A minibinder against the inorganic pyrophosphatase of Tropheryma whipplei

The starting design is a four-helix, 81-residue minibinder that lies against Tropheryma whipplei inorganic pyrophosphatase, mainly through its third helix. All structures and binding effects here are model predictions, not experimental findings.

Target: MVRLRMQTLTAIVEIPRGSRSKYEIDKKTGRLFLDRVVSTAFGYPTNYGFIENTLALDGDPIDALILVQNQLFPGVALHIRPVGVLHMTDDGGEDDKVLCVALKDPYCDHINDLDDVPKHVLNQIEHFFQHYKDLEEGKWVKLGAWNGKDKAIEIITEGLSRFN

Starting binder: SENEKLLAFLKKLNKAIAEAEEKAKVDDEEAREILESIIEQLKNFELFGKEEAKEAAELLISFMNPKVRRMFEKLMKKYLN

Computed backbone of the complex, before any changes:
Amino acid sequence: MVRLRMQTLTAIVEIPRGSRSKYEIDKKTGRLFLDRVVSTAFGYPTNYGFIENTLALDGDPIDALILVQNQLFPGVALHIRPVGVLHMTDDGGEDDKVLCVALKDPYCDHINDLDDVPKHVLNQIEHFFQHYKDLEEGKWVKLGAWNGKDKAIEIITEGLSRFN
Amino acid sequence: SENEKLLAFLKKLNKAIAEAEEKAKVDDEEAREILESIIEQLKNFELFGKEEAKEAAELLISFMNPKVRRMFEKLMKKYLN
């Protein structure tokens, strides 16, 4: 008999929704650091962090945009499921952002795939990442396309495999 | 290779889950039939025989939307007990 129910995906929040403070968790020490205050007038459009135990092609964990009803504190871990991915490149290379929802948040239960996410939410995310580095010397962003849940899952599974 | 077989299995599993999620919008019985097929595939899964393959399949199942996940959990209880 196959016993299947014990594995879930975990994200760690670094930056609360609305924050202009770009926090980062040092993966070696676990300490929360202020990387910088973003120079734009806009705060982060979602709670933002990374998917635990993943390794993207750039050597960092996979970045997560986390849809959940409330703002979350930095350092909070939560169980998530993917619903899409925003592709982009920046001055550091490929920089995909996986769009996730909290696994057991009733306010997000209707969101199954990218098409279920309100268009104005996607537009706010695009606008933020398109512009959040505009005033920072030597930094740039080029947005790519959104893809749906299937592509996000592919990226996550490759990242989990790459991590070891 | 074993990695290629695992990736092919995970792609097939993910596609079946996505189909079940789509069908559950309009026909619960059709979605249930797909989920039963998934359970049968999981019972017969021998690729690697390793914890990593089991963990990967469990993770994909955790990505099911809430409605389909509840349907799947009910079916798993029925066929595992």

On binder helix 3, E58, L59, I61 and S62 cover the target's N-terminal stretch, while F63 nestles among target L9, R81, P82 and I153. On helix 1, N14 touches target I153 and E21 forms a salt bridge with target K149. Every mutant below is made from the running best and compared with it, and mutations always refer to the binder.

Is a mutant with E21->R, L42->P and F63->L a better binder, a worse one, or equivalent?

Result: A far worse binder is predicted, with no reliable pose. E21 had paired with target K149, L42 had touched target V2, and F63 had filled a largely hydrophobic site. Charge reversal, a helix-breaking proline and a smaller side chain are all plausible causes.

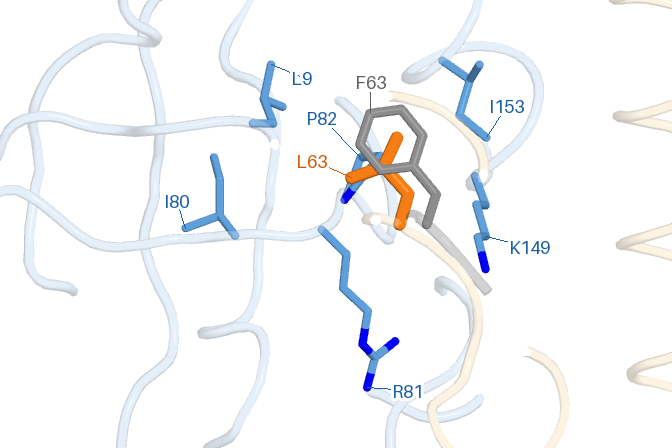
F63->L overlaid on the earlier pose near target L9, P82 and I153, with the old side chain gray, the new one orange and target residues blue. Dashes in these pictures mark polar contacts in a single prediction; the text follows the consensus of the predictions, so the two can differ.

Do E21->R, L60->F and K77->R improve recognition of the target?

Result: No, predicted recognition worsens sharply, and the model cannot place the binder with confidence. L60 had only grazed target I153 and T157, and K77 had no stable contact. Arginine at 21 would put a positive charge beside target K149.

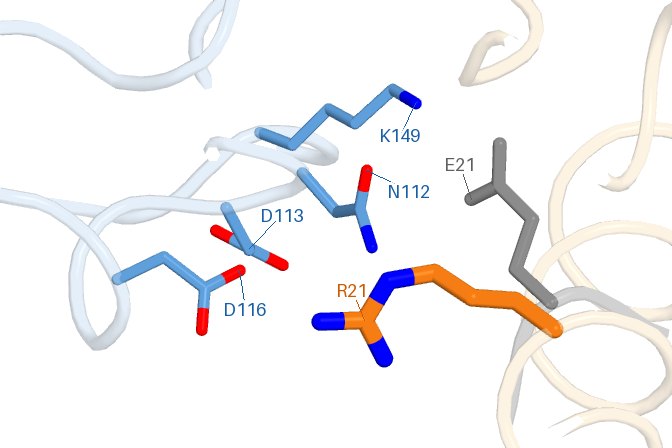
E21->R overlaid on the earlier pose, near target N112, D113, D116 and K149.

How do E21->R, R69->Q and E73->D affect the bound state?

Result: The modelled bound state is greatly destabilised, leaving no trustworthy pose. Neither R69 nor E73 had a steady hold on the target. That points to the salt bridge from E21, although E21->R is never tested alone.

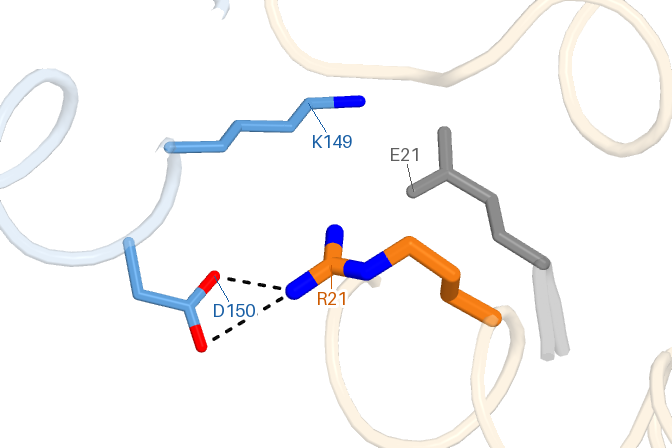
E21->R beside target K149 and D150.

Would one expect a mutant with N3->K, L6->E and A56->F to bind less well than the running best?

Result: No, far better binding is expected, and this becomes the running best. None of the three positions had a steady contact before. Now K3 hydrogen-bonds to the backbone of target S161, E6 forms a salt bridge with target R3 and a hydrogen bond to the target L4 backbone, and F56 rests on target M6.

The pose shifts too. Binder L7 and L10 settle onto target T157, while helix 3 gives up some packing on target L4 and T8. The gain plausibly comes from anchoring more of helix 1, but no single mutation can be credited.

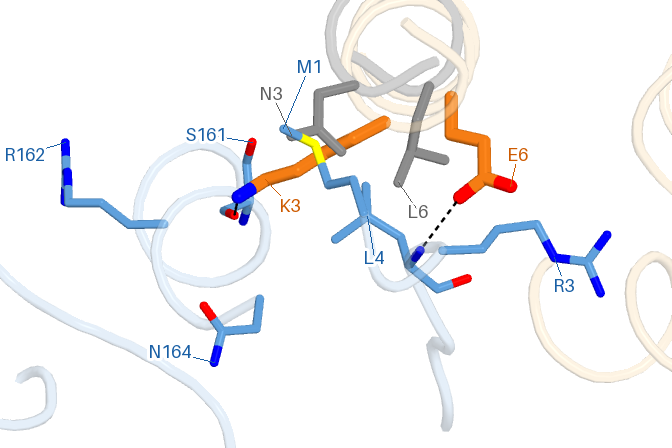
N3->K and L6->E near target R3, L4 and S161, with the old binder overlaid on the new pose.

Would ordering E58->T, L59->W and I61->E give me a better binder than I have now?

Result: No, a much worse one is predicted. T58 loses the glutamate's hydrogen bonds to target T8, and charged E61 hardly reaches target L103, where isoleucine had packed. W59 adds target Q7 and T8 to the leucine's partners, M6 and L160, but a wider footprint evidently does not compensate.

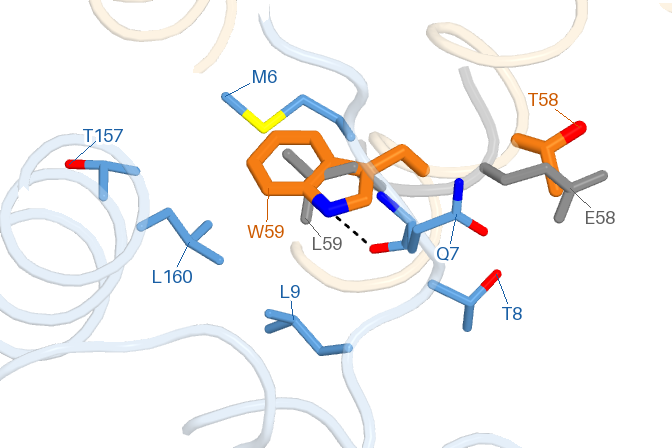
L59->W and E58->T near target M6, Q7, T8 and L160.

Do E52->W, E55->G and S62->F make a better, worse or equivalent binder?

Result: A worse binder is predicted. Removing the two glutamates costs salt bridges to target R3 and R5, and glycine may also loosen the helix. F62 spreads across target T8, L9, H79 and L103, but lacks the serine's hydrogen bonds to the backbone of target L9 and I80.

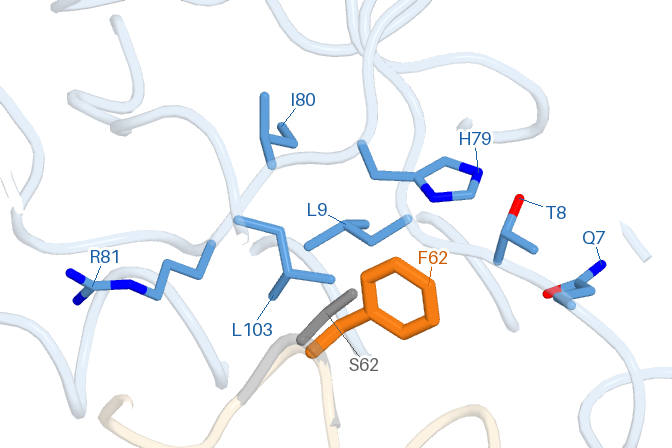
S62->F among target T8, L9, H79, I80 and L103.

Is recognition improved by K43->M, E55->D and F56->A?

Result: Yes, predicted recognition improves, making this the running best. D55 trades a salt bridge with target R5 for packing on target M6. Back to alanine, position 56 only brushes that methionine, and binder F48 now packs against it, so F56 appears dispensable. Position 43 makes no lasting contact either way. The contacts do not clearly explain the gain.

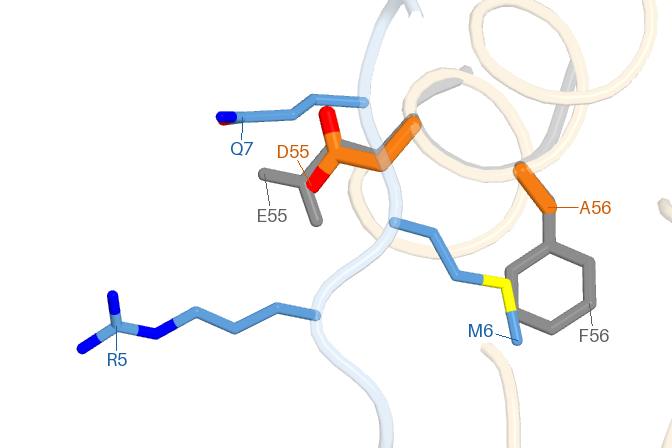
E55->D and F56->A beside target R5, M6 and Q7.

What do E6->T, F63->L and M64->F do to the bound state?

Result: It is predicted to be strongly destabilised. T6 loses all of the glutamate's contacts with target R3 and L4. L63 keeps target P82 and I153 but falls short of target I156, which F63 reaches in the running best. Position 64 stays marginal.

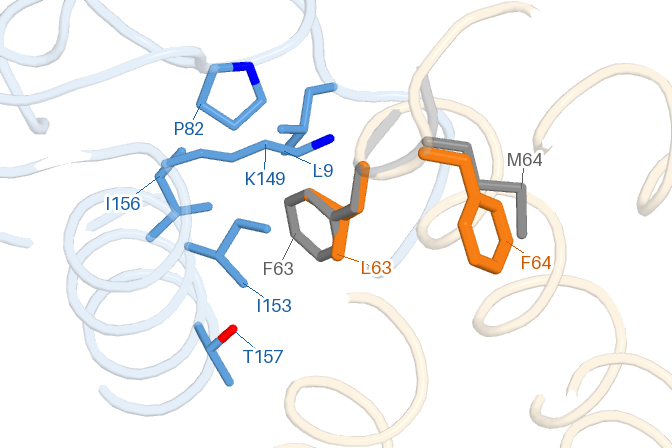
F63->L and M64->F near target P82, K149, I153 and I156.

Should we expect weaker binding from F63->Y, N65->D and E73->Q?

Result: Yes, much weaker binding is expected. Y63 gains a hydrogen bond to target T157 but loses packing on target I156, perhaps because its hydroxyl fits poorly in a greasy site. D65 adds a salt bridge to target K149, while Q73 gives up one to target K104.

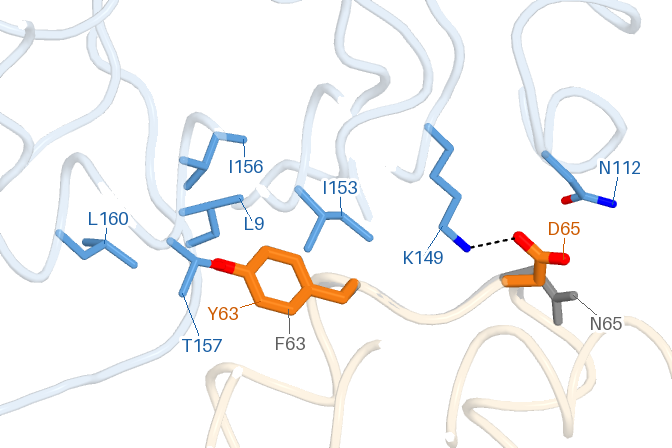
F63->Y and N65->D near target N112, K149, I156 and T157.

Would ordering K3->N, E6->L and S62->H get me a better binder?

Result: No, a roughly equivalent one is predicted. N3 keeps the hydrogen bond to the target S161 backbone. L6 retains packing on target L4 but loses the salt bridge to target R3. H62 preserves the serine's hydrogen bond to the target L9 backbone and adds one to the target I80 backbone, so gains may offset losses.

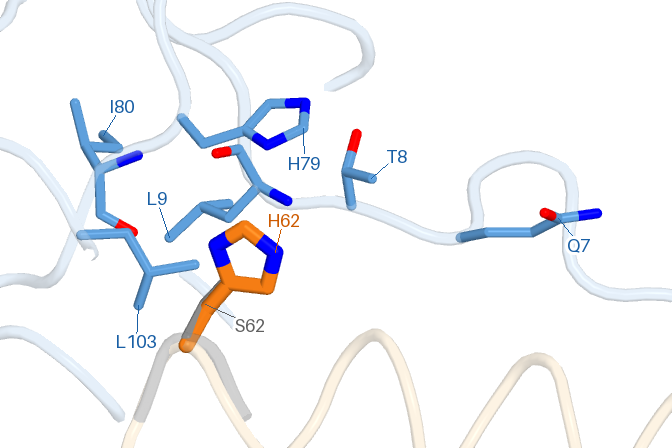
S62->H among target T8, L9, H79, I80 and L103.

How does a mutant with E6->L, N14->F and S62->H compare with the running best?

Result: It is predicted to bind worse. F14 packs on target I153 and T157 but cannot make the asparagine's hydrogen bond to T157. L6 only skims target V2 and L4, and H62 bonds to the target L9 backbone but not to I80. The previous mutant tolerated both L6 and H62, which casts suspicion on F14, though position 3 also differs.

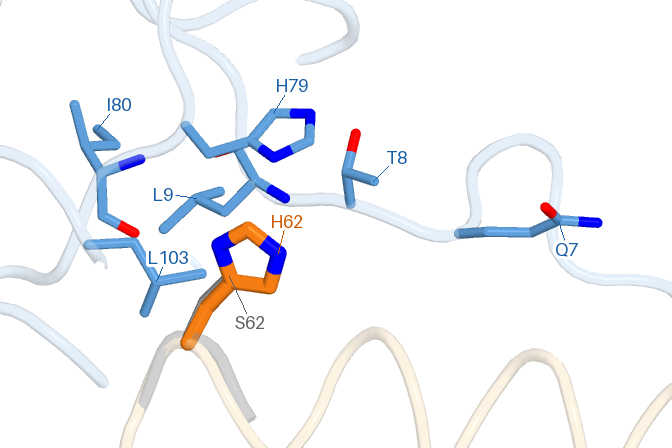
S62->H beside target T8, L9, I80 and L103.

Do E6->L, E21->M and M64->Q help the binder recognise its target?

Result: No, predicted recognition is far poorer, and no convincing pose emerges. The mutations remove the glutamates that paired with target R3 and K149, while M64 had been peripheral. Since L6 has been tolerated once, E21 is the stronger suspect. Methionine is neutral, so losing the negative charge may be damaging even without repulsion.

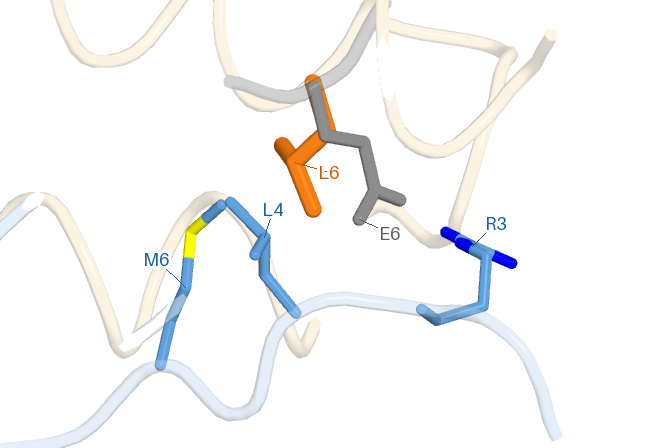
E6->L overlaid on the earlier pose, near target R3, L4 and M6.

How does the bound state respond to E52->Q, A56->I and F63->S?

Result: It is heavily destabilised in the model. Little S63 still touches target P82 and I153 but loses I156. The pose shifts, bringing the once marginal positions 52 and 56 onto target N164 and L160, while binder K3 and E6 lose contacts with target S161 and R3. Removing the ring may have unseated the binder.

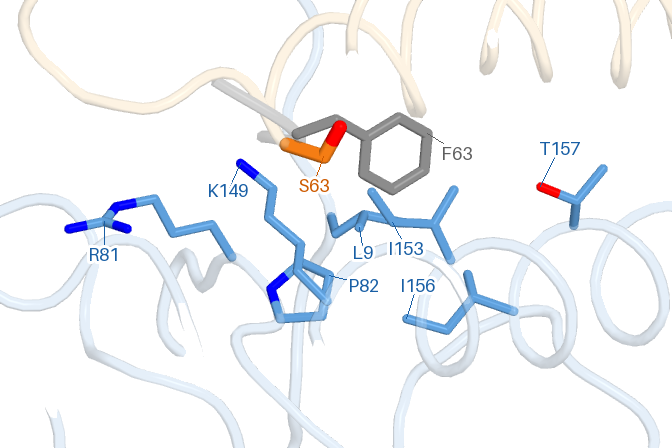
F63->S near target L9, P82, I153 and I156.

Would one expect L7->N, P66->S and E73->R to weaken binding?

Result: Yes, far weaker binding is expected. Polar N7 keeps target S161 but loses the leucine's packing on target T157. S66 swaps packing on target R81 and D109 for a backbone hydrogen bond to target N112. R73, now positive, cannot pair with target K104. Any of these losses could matter.

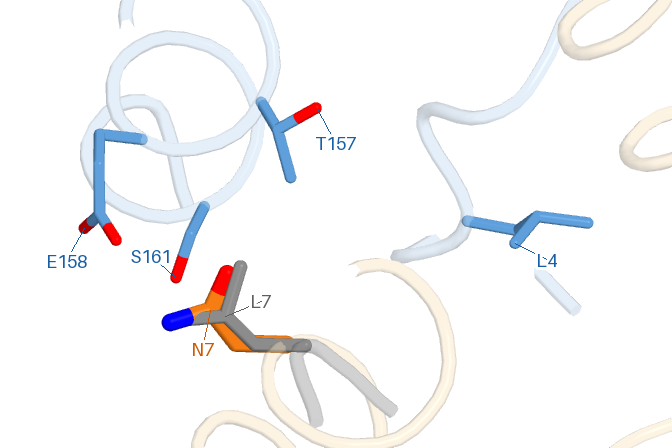
L7->N near target T157, E158 and S161.

If I order K3->Y, L10->M and E58->D, do I get a better binder?

Result: No, predicted binding is about the same. Y3 keeps the lysine's contacts and adds hydrogen bonds to target S161 and the target R162 backbone. M10 packs on target M6 in place of T157, and D58 holds target T8 through a backbone hydrogen bond. Position 3 seems to accept quite different side chains.

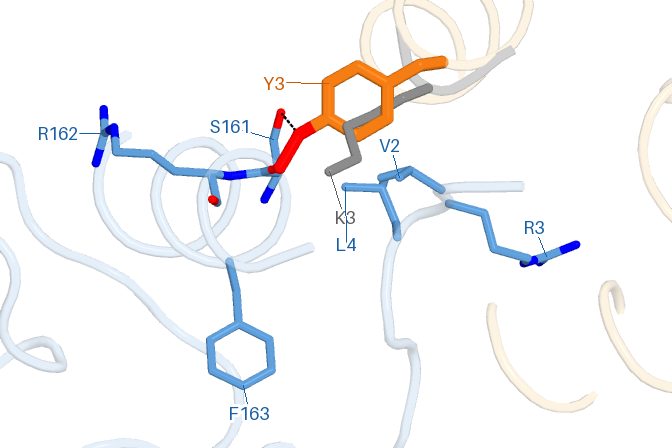
K3->Y among target V2, R3, L4, S161 and R162.

Do E52->D, E58->D and F63->L leave the binder better, worse or equivalent?

Result: Far worse, by prediction. D52 gains a salt bridge to target R3, while D58 loses the hydrogen bond to target T8. L63 again misses target I156. D58 was tolerated in the previous mutant, so the lost ring is the likeliest cause.

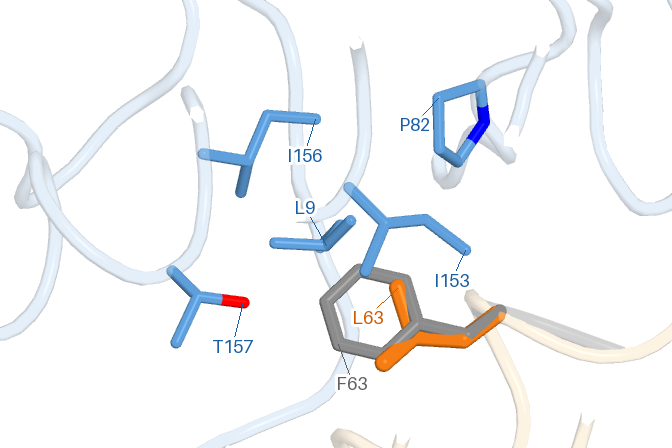
F63->L near target L9, P82, I153 and I156.

Does recognition improve with K3->E, E6->L and L59->F?

Result: No, predicted recognition is much worse. E3 loses the lysine's hold on target V2, L4 and S161, and L6 cannot pair with target R3, so the start of helix 1 probably loosens. F59 keeps target M6 and L160 and adds Q7, but like tryptophan it may crowd the site.

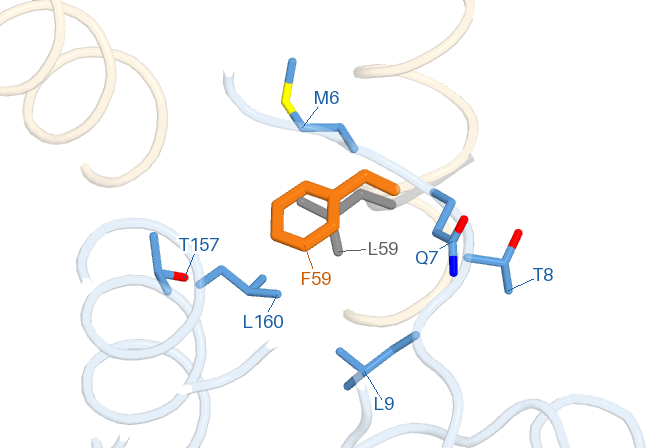
L59->F among target M6, Q7, T8 and L160.

What is the impact of K3->E, E21->Y and F48->H on the bound state?

Result: The predicted bound state is severely destabilised, with no dependable pose. K3 had held target S161, E21 had paired with target K149, and F48 had covered target M6. Their effects cannot be separated, but every mutant lacking E21 has lost a well-defined pose.

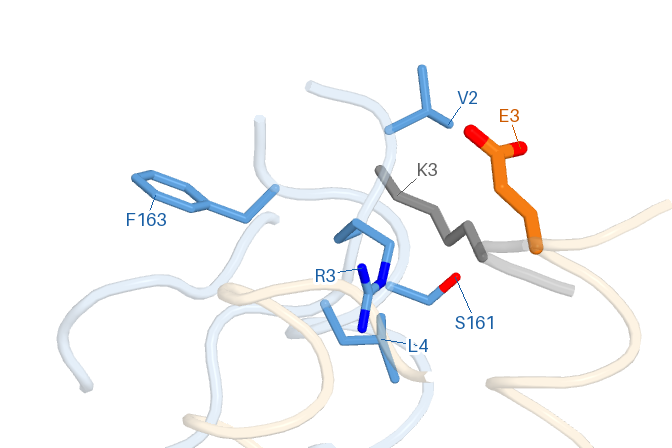
K3->E overlaid on the earlier pose, near target V2, R3, L4 and S161.

The best design overall carries N3->K, L6->E, K43->M and E55->D, with position 56 back at alanine. It is predicted to bind far better than the start, and the model is confident in its interface.

Final binder: SEKEKELAFLKKLNKAIAEAEEKAKVDDEEAREILESIIEQLMNFELFGKEEAKDAAELLISFMNPKVRRMFEKLMKKYLN

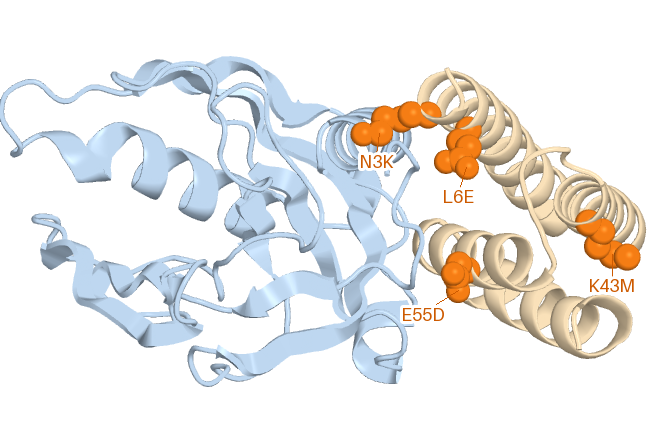
The final complex, with the target pale blue, the binder pale orange and side chains that differ from the start as orange spheres.

So what does this target want? With the caveat that mutations always came in groups, the predictions most consistently favor two binder residues: glutamate at 21, paired with target K149, and phenylalanine at 63, packed against target P82, I153 and I156. Every replacement of either comes with a large predicted loss.

Along helix 1, they favor a residue at 3 that can hydrogen-bond to the target S161 backbone, as lysine, asparagine and tyrosine do and glutamate does not. They also favor glutamate at 6 for target R3 and L4, though leucine can be tolerated, and leucine at 7 and asparagine at 14 against target T157.

Further on, the predictions favor hydrophobic cover for target M6 from F48 and L59, isoleucine at 61 on target L103, serine or histidine at 62 to bond with the target L9 backbone, and glutamate at 73 facing target K104. They argue against aromatic residues at 59, and against giving up these anchors for extra contacts elsewhere.